The binder, a nanobody, covers a mostly helical surface of a phage protein, where aromatic and aliphatic side chains form a hydrophobic patch bordered by acidic residues and a short loop.

The target sequence, which may be one domain of the protein: MKPSDDYYYQLDAAYQRKVDWQAGYEIALDEVAMEIDNDLKQGDQTHYHELTEMLCDNDNFWLAIGSGASYEPYRQEAIKKIAKRELHARMNDYDPD

The starting nanobody: EVQLVESGGGLVQPGGSLTLSCAASGFTISNDIMAWYRQAPGKKRELVAGISPGGRTAYDDSVKGRFTISRDNAKNSVYLQMNSLRAEDTAVYYCARRNLGTNPSEDDVWGQGTLVTVSS

Modelled complex:
């Protein structure tokens, strides 16, 4: 049972398009996350309260802050969650017509 | 000038109570995580209690049910009500602001501390 070479090419091409889409989404997500992080560092308050309450709801944040360990991984995780929401909102707001 | 100033420490017998106060100046605490830390002789500084801008609190297991953190944004102050004090609570208590928007090492503010001694 040997699918044709054309069949394997179609599967490989479809798989590669799926990989390309996922890579593009991850790049866009990382860019939005970096934008939010830079804005926060410049004193922009748009996401600050949400970030702060997300971290305070995370028990691992409190363990880190209490032990002197870095909380930066939890801060970055929270920023990525906000960035995902923002990216999806931007995609929904785009309407050329 | 940005400052946190603690007060209310002192000598108290086991089972007694104290209220620590922390007054902020040079900034408004309403948007910040505020926390109390303590450091006993020969030990590392440890978190005692924390409070979010929205009022969510967290406590070290050793003080749960005995200590209560609160904030009063209008007075720009944070409090630690300490009840049922034990000898093991003897430490210098520090008030701290934790700001998550910028570089943590540059934006954290610490008070100089207030000594609490629990001794019979």
């Amino acid at each position: 049972m040997k699918p044709s070479d054309d069949y394997y090419y179609q599967l490989d091409a479809a798989y590669q398009r799926k990989v390309d889409w996922q890579a593009g989404y991850e790049i866009a997500l990382d860019e939005v996350a970096m934008e939010i992080d830079n804005d926060l560092k410049q004193g922009d308050q748009t996401h600050y309260h949400e970030l702060t309450e997300m971290l305070c709801d995370n028990d691992n944040f409190w363990l880190a802050i209490g032990s002197g360990a870095s909380y930066e991984p939890y801060r970055q995780e929270a920023i990525k969650k906000i960035a995902k929401r923002e990216l999806h909102a931007r995609m929904n707001d785009y309407d050329p017509d | 000038e940005v400052q946190l100033v603690e007060s209310g420490g002192g000598l108290v017998q086991p089972g007694g109570s104290l209220t620590l106060s922390c007054a902020a100046s040079g900034f408004t605490i309403s948007n910040d995580i505020m926390a109390w830390y303590r450091q006993a002789p020969g030990k590392k500084r440890e978190l005692v209690a924390g409070i979010s801008p929205g009022g969510r609190t967290a406590y070290d297991d050793s003080v749960k049910g005995r200590f209560t953190i609160s904030r009063d944004n209008a007075k720009n102050s944070v409090y630690l009500q300490m009840n049922s004090l034990r000898a093991e609570d003897t430490a210098v208590y520090y008030c701290a602001r934790r700001n998550l928007g910028t570089n943590p090492s540059e934006d954290d503010v610490w008070g100089q501390g207030t000594l609490v001694t629990v001794s019979s």

All structures and outcomes described here are computed predictions, and none has been measured. Numbering runs sequentially along each chain, without an antibody scheme.

At the start, binder I33 in CDR1 and L100 in CDR3 lie on the hydrophobic patch, both touching target T52 and F61. CDR2 faces the acidic edge around target E53 and D57, while framework residues Y37 and L47 meet target I65 and G66. Each mutant changes the binder and is compared with the baseline, the best design so far. Its changes carry forward only if it becomes the new baseline.

R56Y is disfavored by the calculation. The CDR2 arginine forms salt bridges with target D57 and D59 and hydrogen-bonds to the backbone of target C56. The tyrosine mutant has no reliable placement, so its contacts cannot be read, but removing a positive charge from an acidic edge is a likely cost.

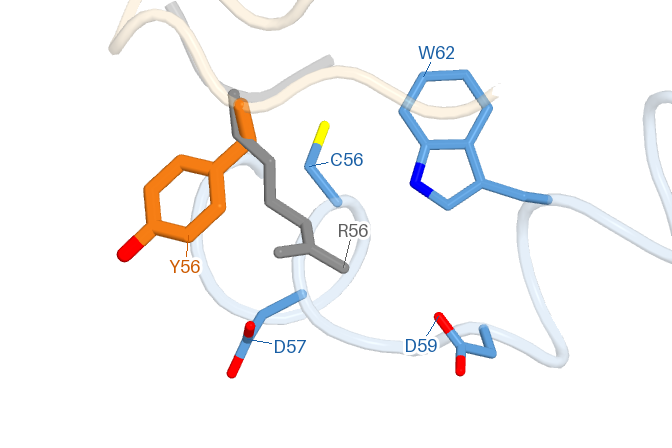
R56Y beside target C56, D57, D59 and W62, with the old side chain gray, the new one orange and target residues blue. In every panel, a dashed line is a polar contact in that particular model; the discussion ignores those that don't recur across predictions.

With S52R, the modelled interface deteriorates sharply. The CDR2 serine hydrogen-bonds to target E53 and rests against target C56, whereas the mutant cannot be positioned with confidence. Arginine might seem suited to the nearby acids, but it is probably too long for this spot.

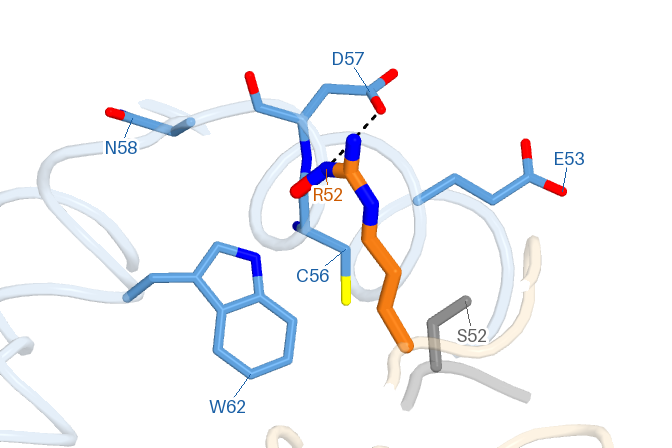
S52R among target E53, C56, D57, N58 and W62.

P104I leaves the prediction essentially unchanged. The CDR3 proline lies against target Y71, and isoleucine keeps no lasting contact. Binder N103 picks up target E72, which may compensate.

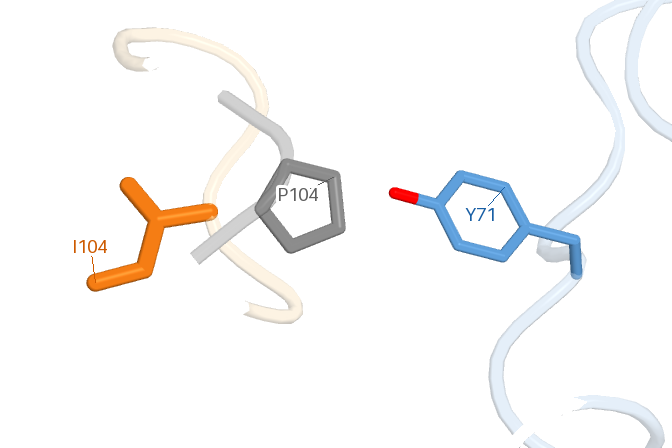
P104I next to target Y71.

The predicted effect of R98L+P104D is neutral. In CDR3, R98 rests on target I65, while leucine only grazes target Y48 and I65, and the aspartate gives up proline's contact with target Y71. Binder Y37 loses its hydrogen bond, but binder L47 and N103 gain packing, so the exchanges seem to balance.

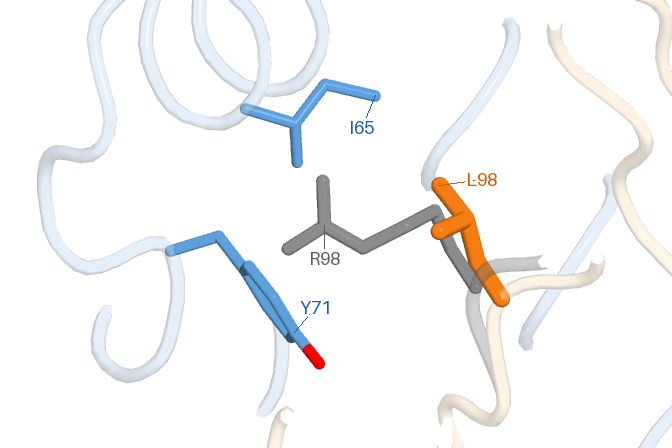
The R98L change with target I65 and Y71.

I33L is strongly favored by the calculation and becomes the baseline. Leucine keeps the contacts with target C56, F61 and W62 but leaves target T52. Binder P53 now reaches target H49 and E53, and the backbone of binder T102 bonds to target Y71, while binder Y37 and L100 lose hydrogen bonds and P104 loses its packing. This trade does not obviously explain so large a gain. Moving the side chain's branch away from the backbone may let it sit better against the aromatic rings.

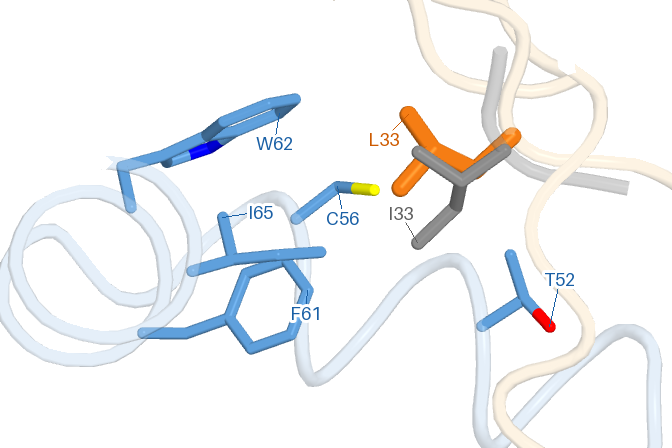
I33L against target T52, C56, F61, W62 and I65.

For G50D, the predicted effect is negative. The CDR2 glycine only brushes target W62. Aspartate presses against target W62 and I65, while binder L47 loses its contacts with target W62 and G66. A carboxylate in such nonpolar surroundings probably sheds water without finding a polar partner.

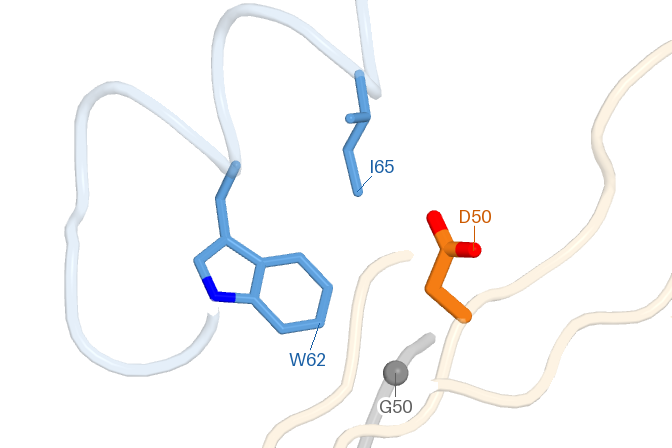
G50D beside target W62 and I65.

The calculation disfavors D32F. The CDR1 aspartate hydrogen-bonds to target Y48, and phenylalanine replaces that bond with nonpolar contact. Although the backbone of binder L100 gains a bond to the same tyrosine, the bulky ring appears to be a poor exchange for the small polar group.

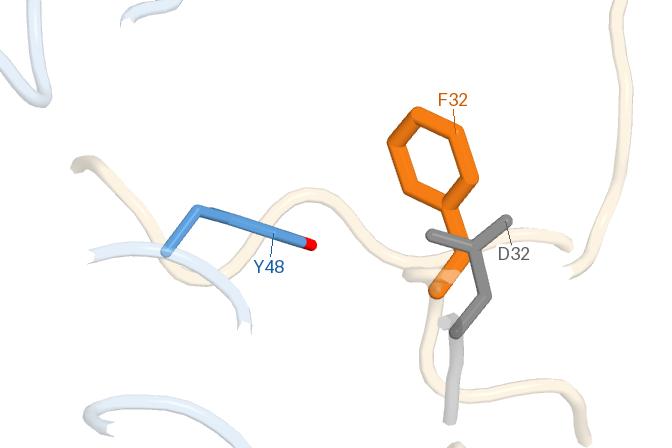
D32F next to target Y48.

A58M makes no appreciable difference to the modelled interface. Alanine and methionine both lean on target W62 from this CDR2 position, and the longer side chain finds no new partner.

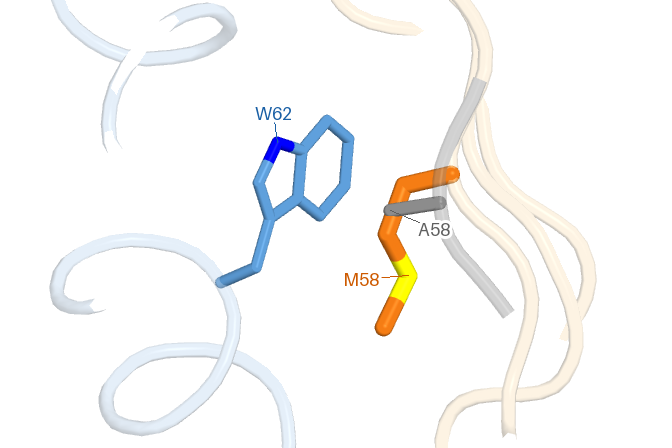
A58M against target W62.

S52L has a large negative predicted effect. Leucine cannot make serine's hydrogen bond to target E53, and the mutant settles into no dependable pose. As with arginine, extra bulk beside target C56 is a plausible cause.

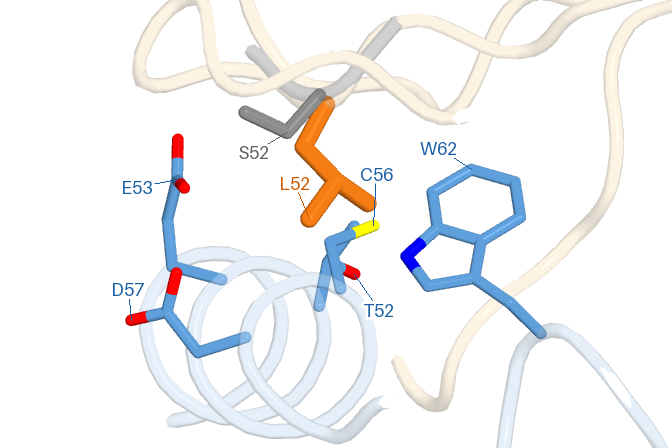
S52L laid onto the baseline pose, near target T52, E53, C56, D57 and W62.

The modelled interface deteriorates greatly with L100Q. Leucine nestles among target T52, L55, F61 and Y71, whereas glutamine merely skims target Y48. Binder Y37 and R98 gain hydrogen bonds to the backbone of target I65, but these apparently cannot make up for vacating a hydrophobic site that offers an amide little.

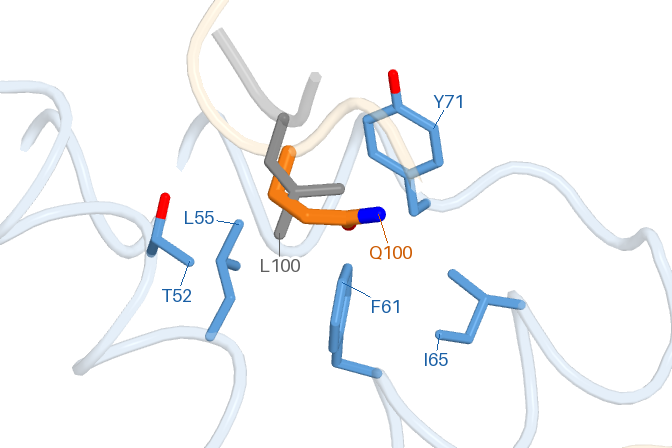
L100Q with target T52, L55, F61, I65 and Y71.

S52D is heavily disfavored by the calculation. Serine's contacts with target E53 and C56 give way to a complex too uncertain to interpret. Aspartate is fairly small, but it would bring negative charge toward target E53 and D57. Since basic, nonpolar and acidic replacements all fare badly, the site seems to need serine's compact, neutral hydroxyl.

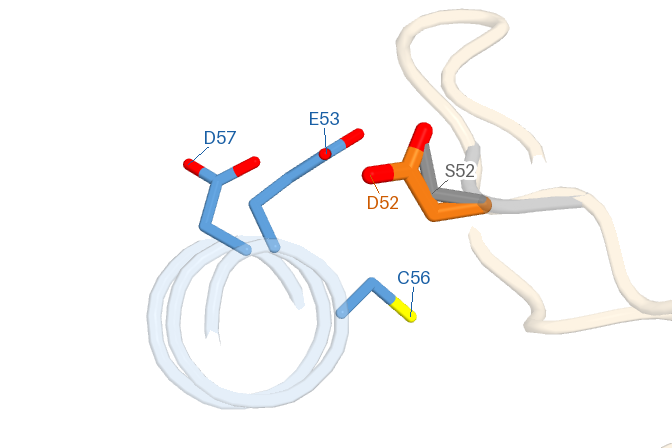
S52D superposed on the baseline pose, beside target E53, C56 and D57.

With G101Y the modelled interface improves, and the baseline is now I33L+G101Y. The CDR3 glycine offers only a backbone hydrogen bond to target R75. Tyrosine keeps it and spreads over target L40, G43, Q45 and Y48, around the short loop. Binder L100 also gains backbone bonds to target Y48 and R75, though binder D32 loses its bond to that tyrosine. Covering surface that glycine cannot reach probably drives the gain.

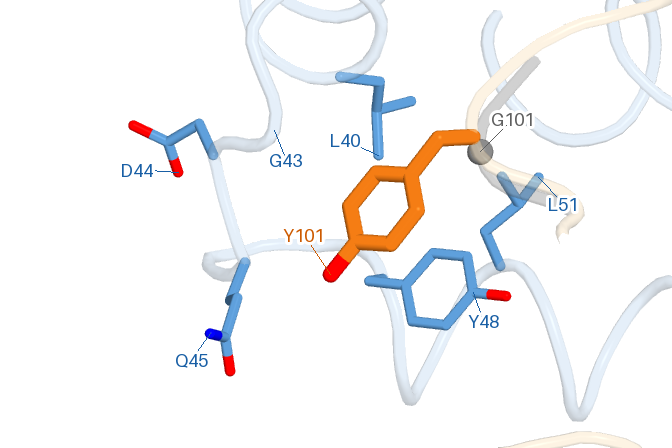
G101Y among target L40, G43, D44, Q45, Y48 and L51.

The predicted effect of S105P is negative. The backbone of this CDR3 serine hydrogen-bonds to target Y71, whereas proline simply rests against it. Binder N103 trades its bond to that tyrosine's backbone for one to target E72, and binder L100 loses target L55. Proline has no amide hydrogen and restricts the backbone, which may unsettle the loop.

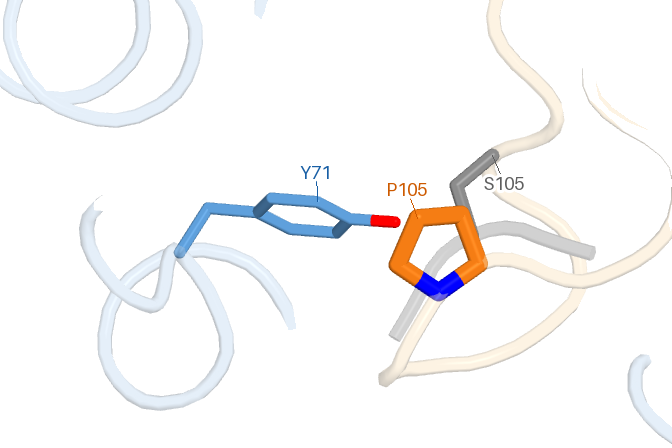
S105P beside target Y71.

R98I+P104S comes out level with the baseline in the calculation. Isoleucine gives up arginine's contact with target I65, which binder L47 takes over, and serine grazes target Y71 much as proline does. Binder N103 and S105 lose hydrogen bonds to target Y71 at no evident net cost, so those bonds alone may not explain the S105P result.

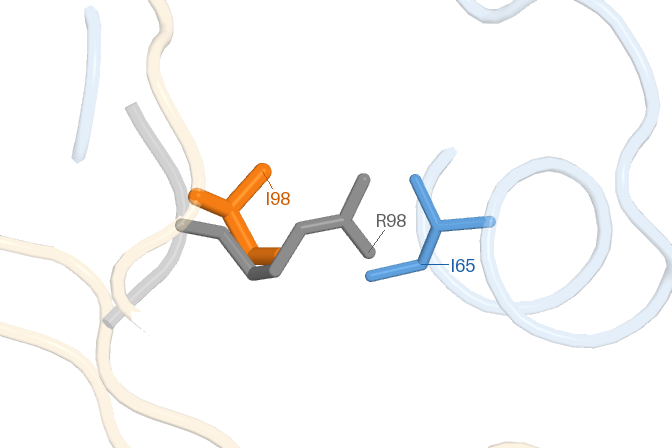
The R98I change near target I65.

A58M+S105P is disfavored by the calculation. Methionine stays on target W62, as alanine does, while proline loses serine's bond to target Y71 and holds no stable contact. The proline is the likely cause, since it is disfavored alone and A58M alone is neutral on an earlier baseline.

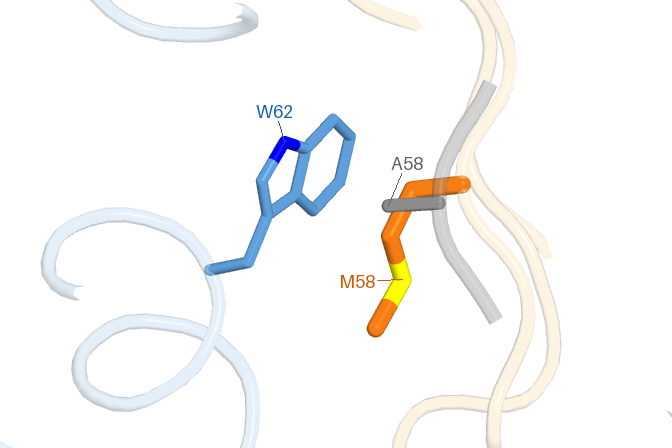
The A58M change beside target W62.

With N31I+A58M, the modelled interface neither improves nor deteriorates. The CDR1 asparagine lightly touches target Q45, Y48 and H49, isoleucine settles on target Q45, and methionine again keeps target W62. Firmer contact with a polar glutamine seems to offer a hydrophobic side chain little.

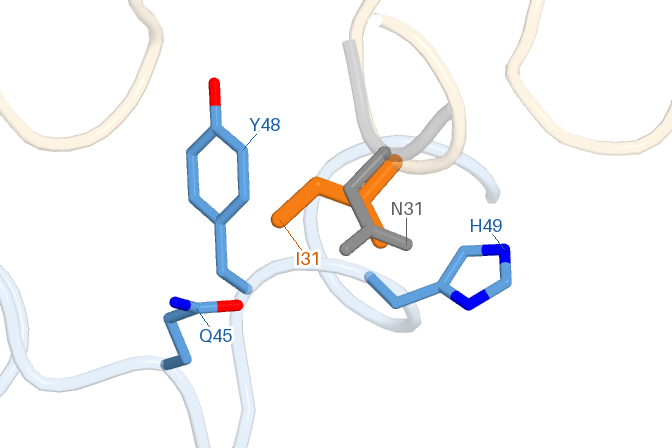
The N31I change near target Q45, Y48 and H49.

L100I makes the modelled interface deteriorate. Isoleucine retains target T52, L55 and F61, but loses leucine's packing against target Y48 and Y71 and its backbone bonds to target Y48 and R75. Next door, binder Y101 shifts from target G43 and Q45 toward L51 and T52. Shape appears to matter here as well as hydrophobicity, perhaps because branching near the backbone alters how the loop sits.

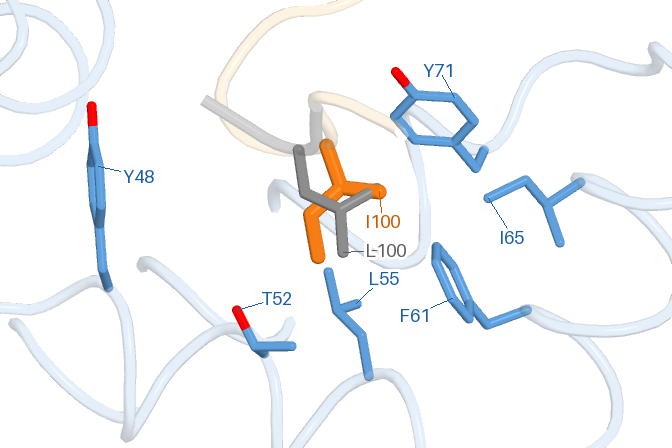
L100I among target Y48, T52, L55, F61, I65 and Y71.

R98F+Y101M has a positive predicted effect, and both changes join I33L in the baseline. Where arginine lies against target I65 alone, phenylalanine spans target W62, I65 and Y71. Methionine covers the same residues as tyrosine, with its backbone bonding to that of target K41 in place of the bond to R75. Binder L33 and A35 gain packing, while L47, P53 and G54 give up some contact. An aromatic ring plausibly suits this part of the patch, which leucine and isoleucine at 98 hardly touch, but neither change is tested alone, so the credit belongs to the pair.

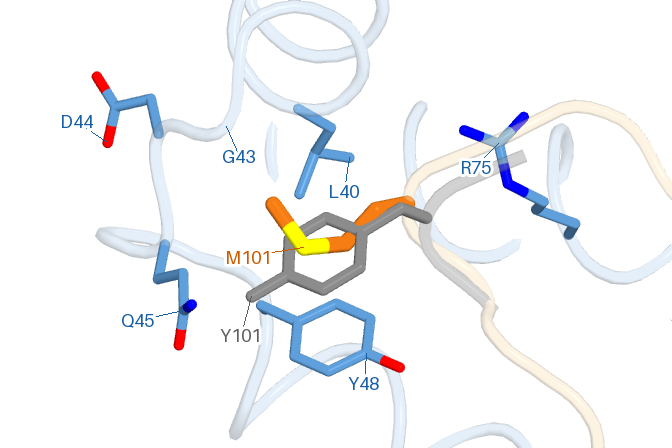
The Y101M change with target L40, G43, D44, Q45, Y48 and R75.

The calculation is indifferent to A58S, so alanine stays. Serine touches target C56 instead of W62, without adding a hydrogen bond. Together with the methionine mutants, this suggests a tolerant position.

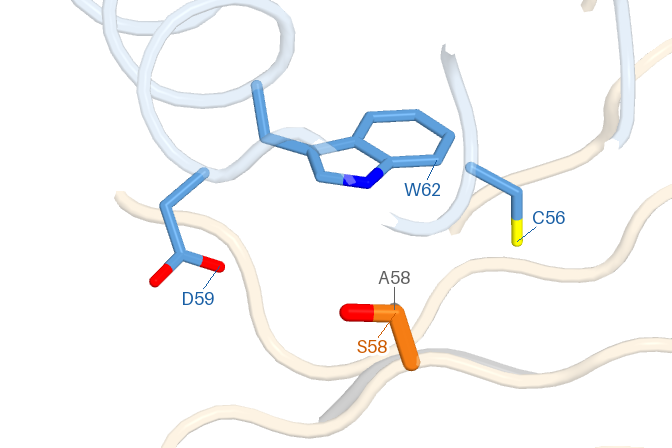
A58S near target C56, D59 and W62.

The best design overall is I33L+R98F+G101M. The calculation strongly favors it over the start and predicts its interface with confidence.

Its sequence: EVQLVESGGGLVQPGGSLTLSCAASGFTISNDLMAWYRQAPGKKRELVAGISPGGRTAYDDSVKGRFTISRDNAKNSVYLQMNSLRAEDTAVYYCARFNLMTNPSEDDVWGQGTLVTVSS

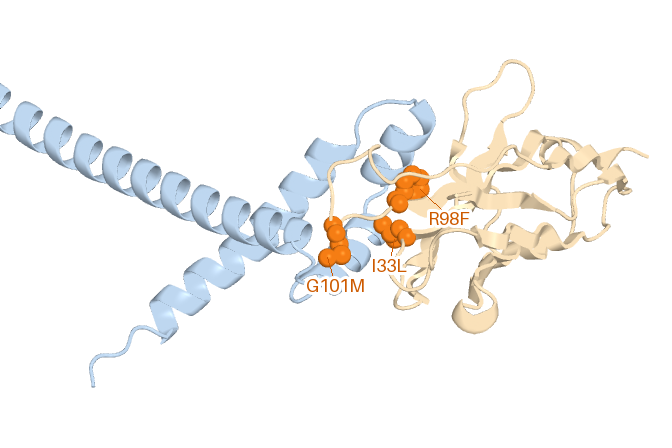
The whole final complex, with the target pale blue, the binder pale orange and the side chains that differ from the start as orange spheres.

Against this target, the predictions favor well-fitted hydrophobic side chains on the helical patch. Leucine at binder 33 covers target C56, F61 and W62, and leucine at binder 100 fills the site lined by target T52, L55, F61 and Y71. Isoleucine is poorer at both. Binder 101 benefits from a large side chain reaching target L40, G43, Q45 and Y48, and the best combination seen pairs methionine there with phenylalanine at 98. At the acidic edge, the predictions favor a small serine at binder 52 and a positively charged arginine at 56.

Binder positions 31, 58 and 104 tolerate the replacements tried, without predicted gain. What the predictions advise against in the binder is bulk or charge at 52, trading the arginine at 56 for tyrosine, polar groups on the hydrophobic patch (aspartate at 50 or glutamine at 100), phenylalanine at 32 and proline at 105.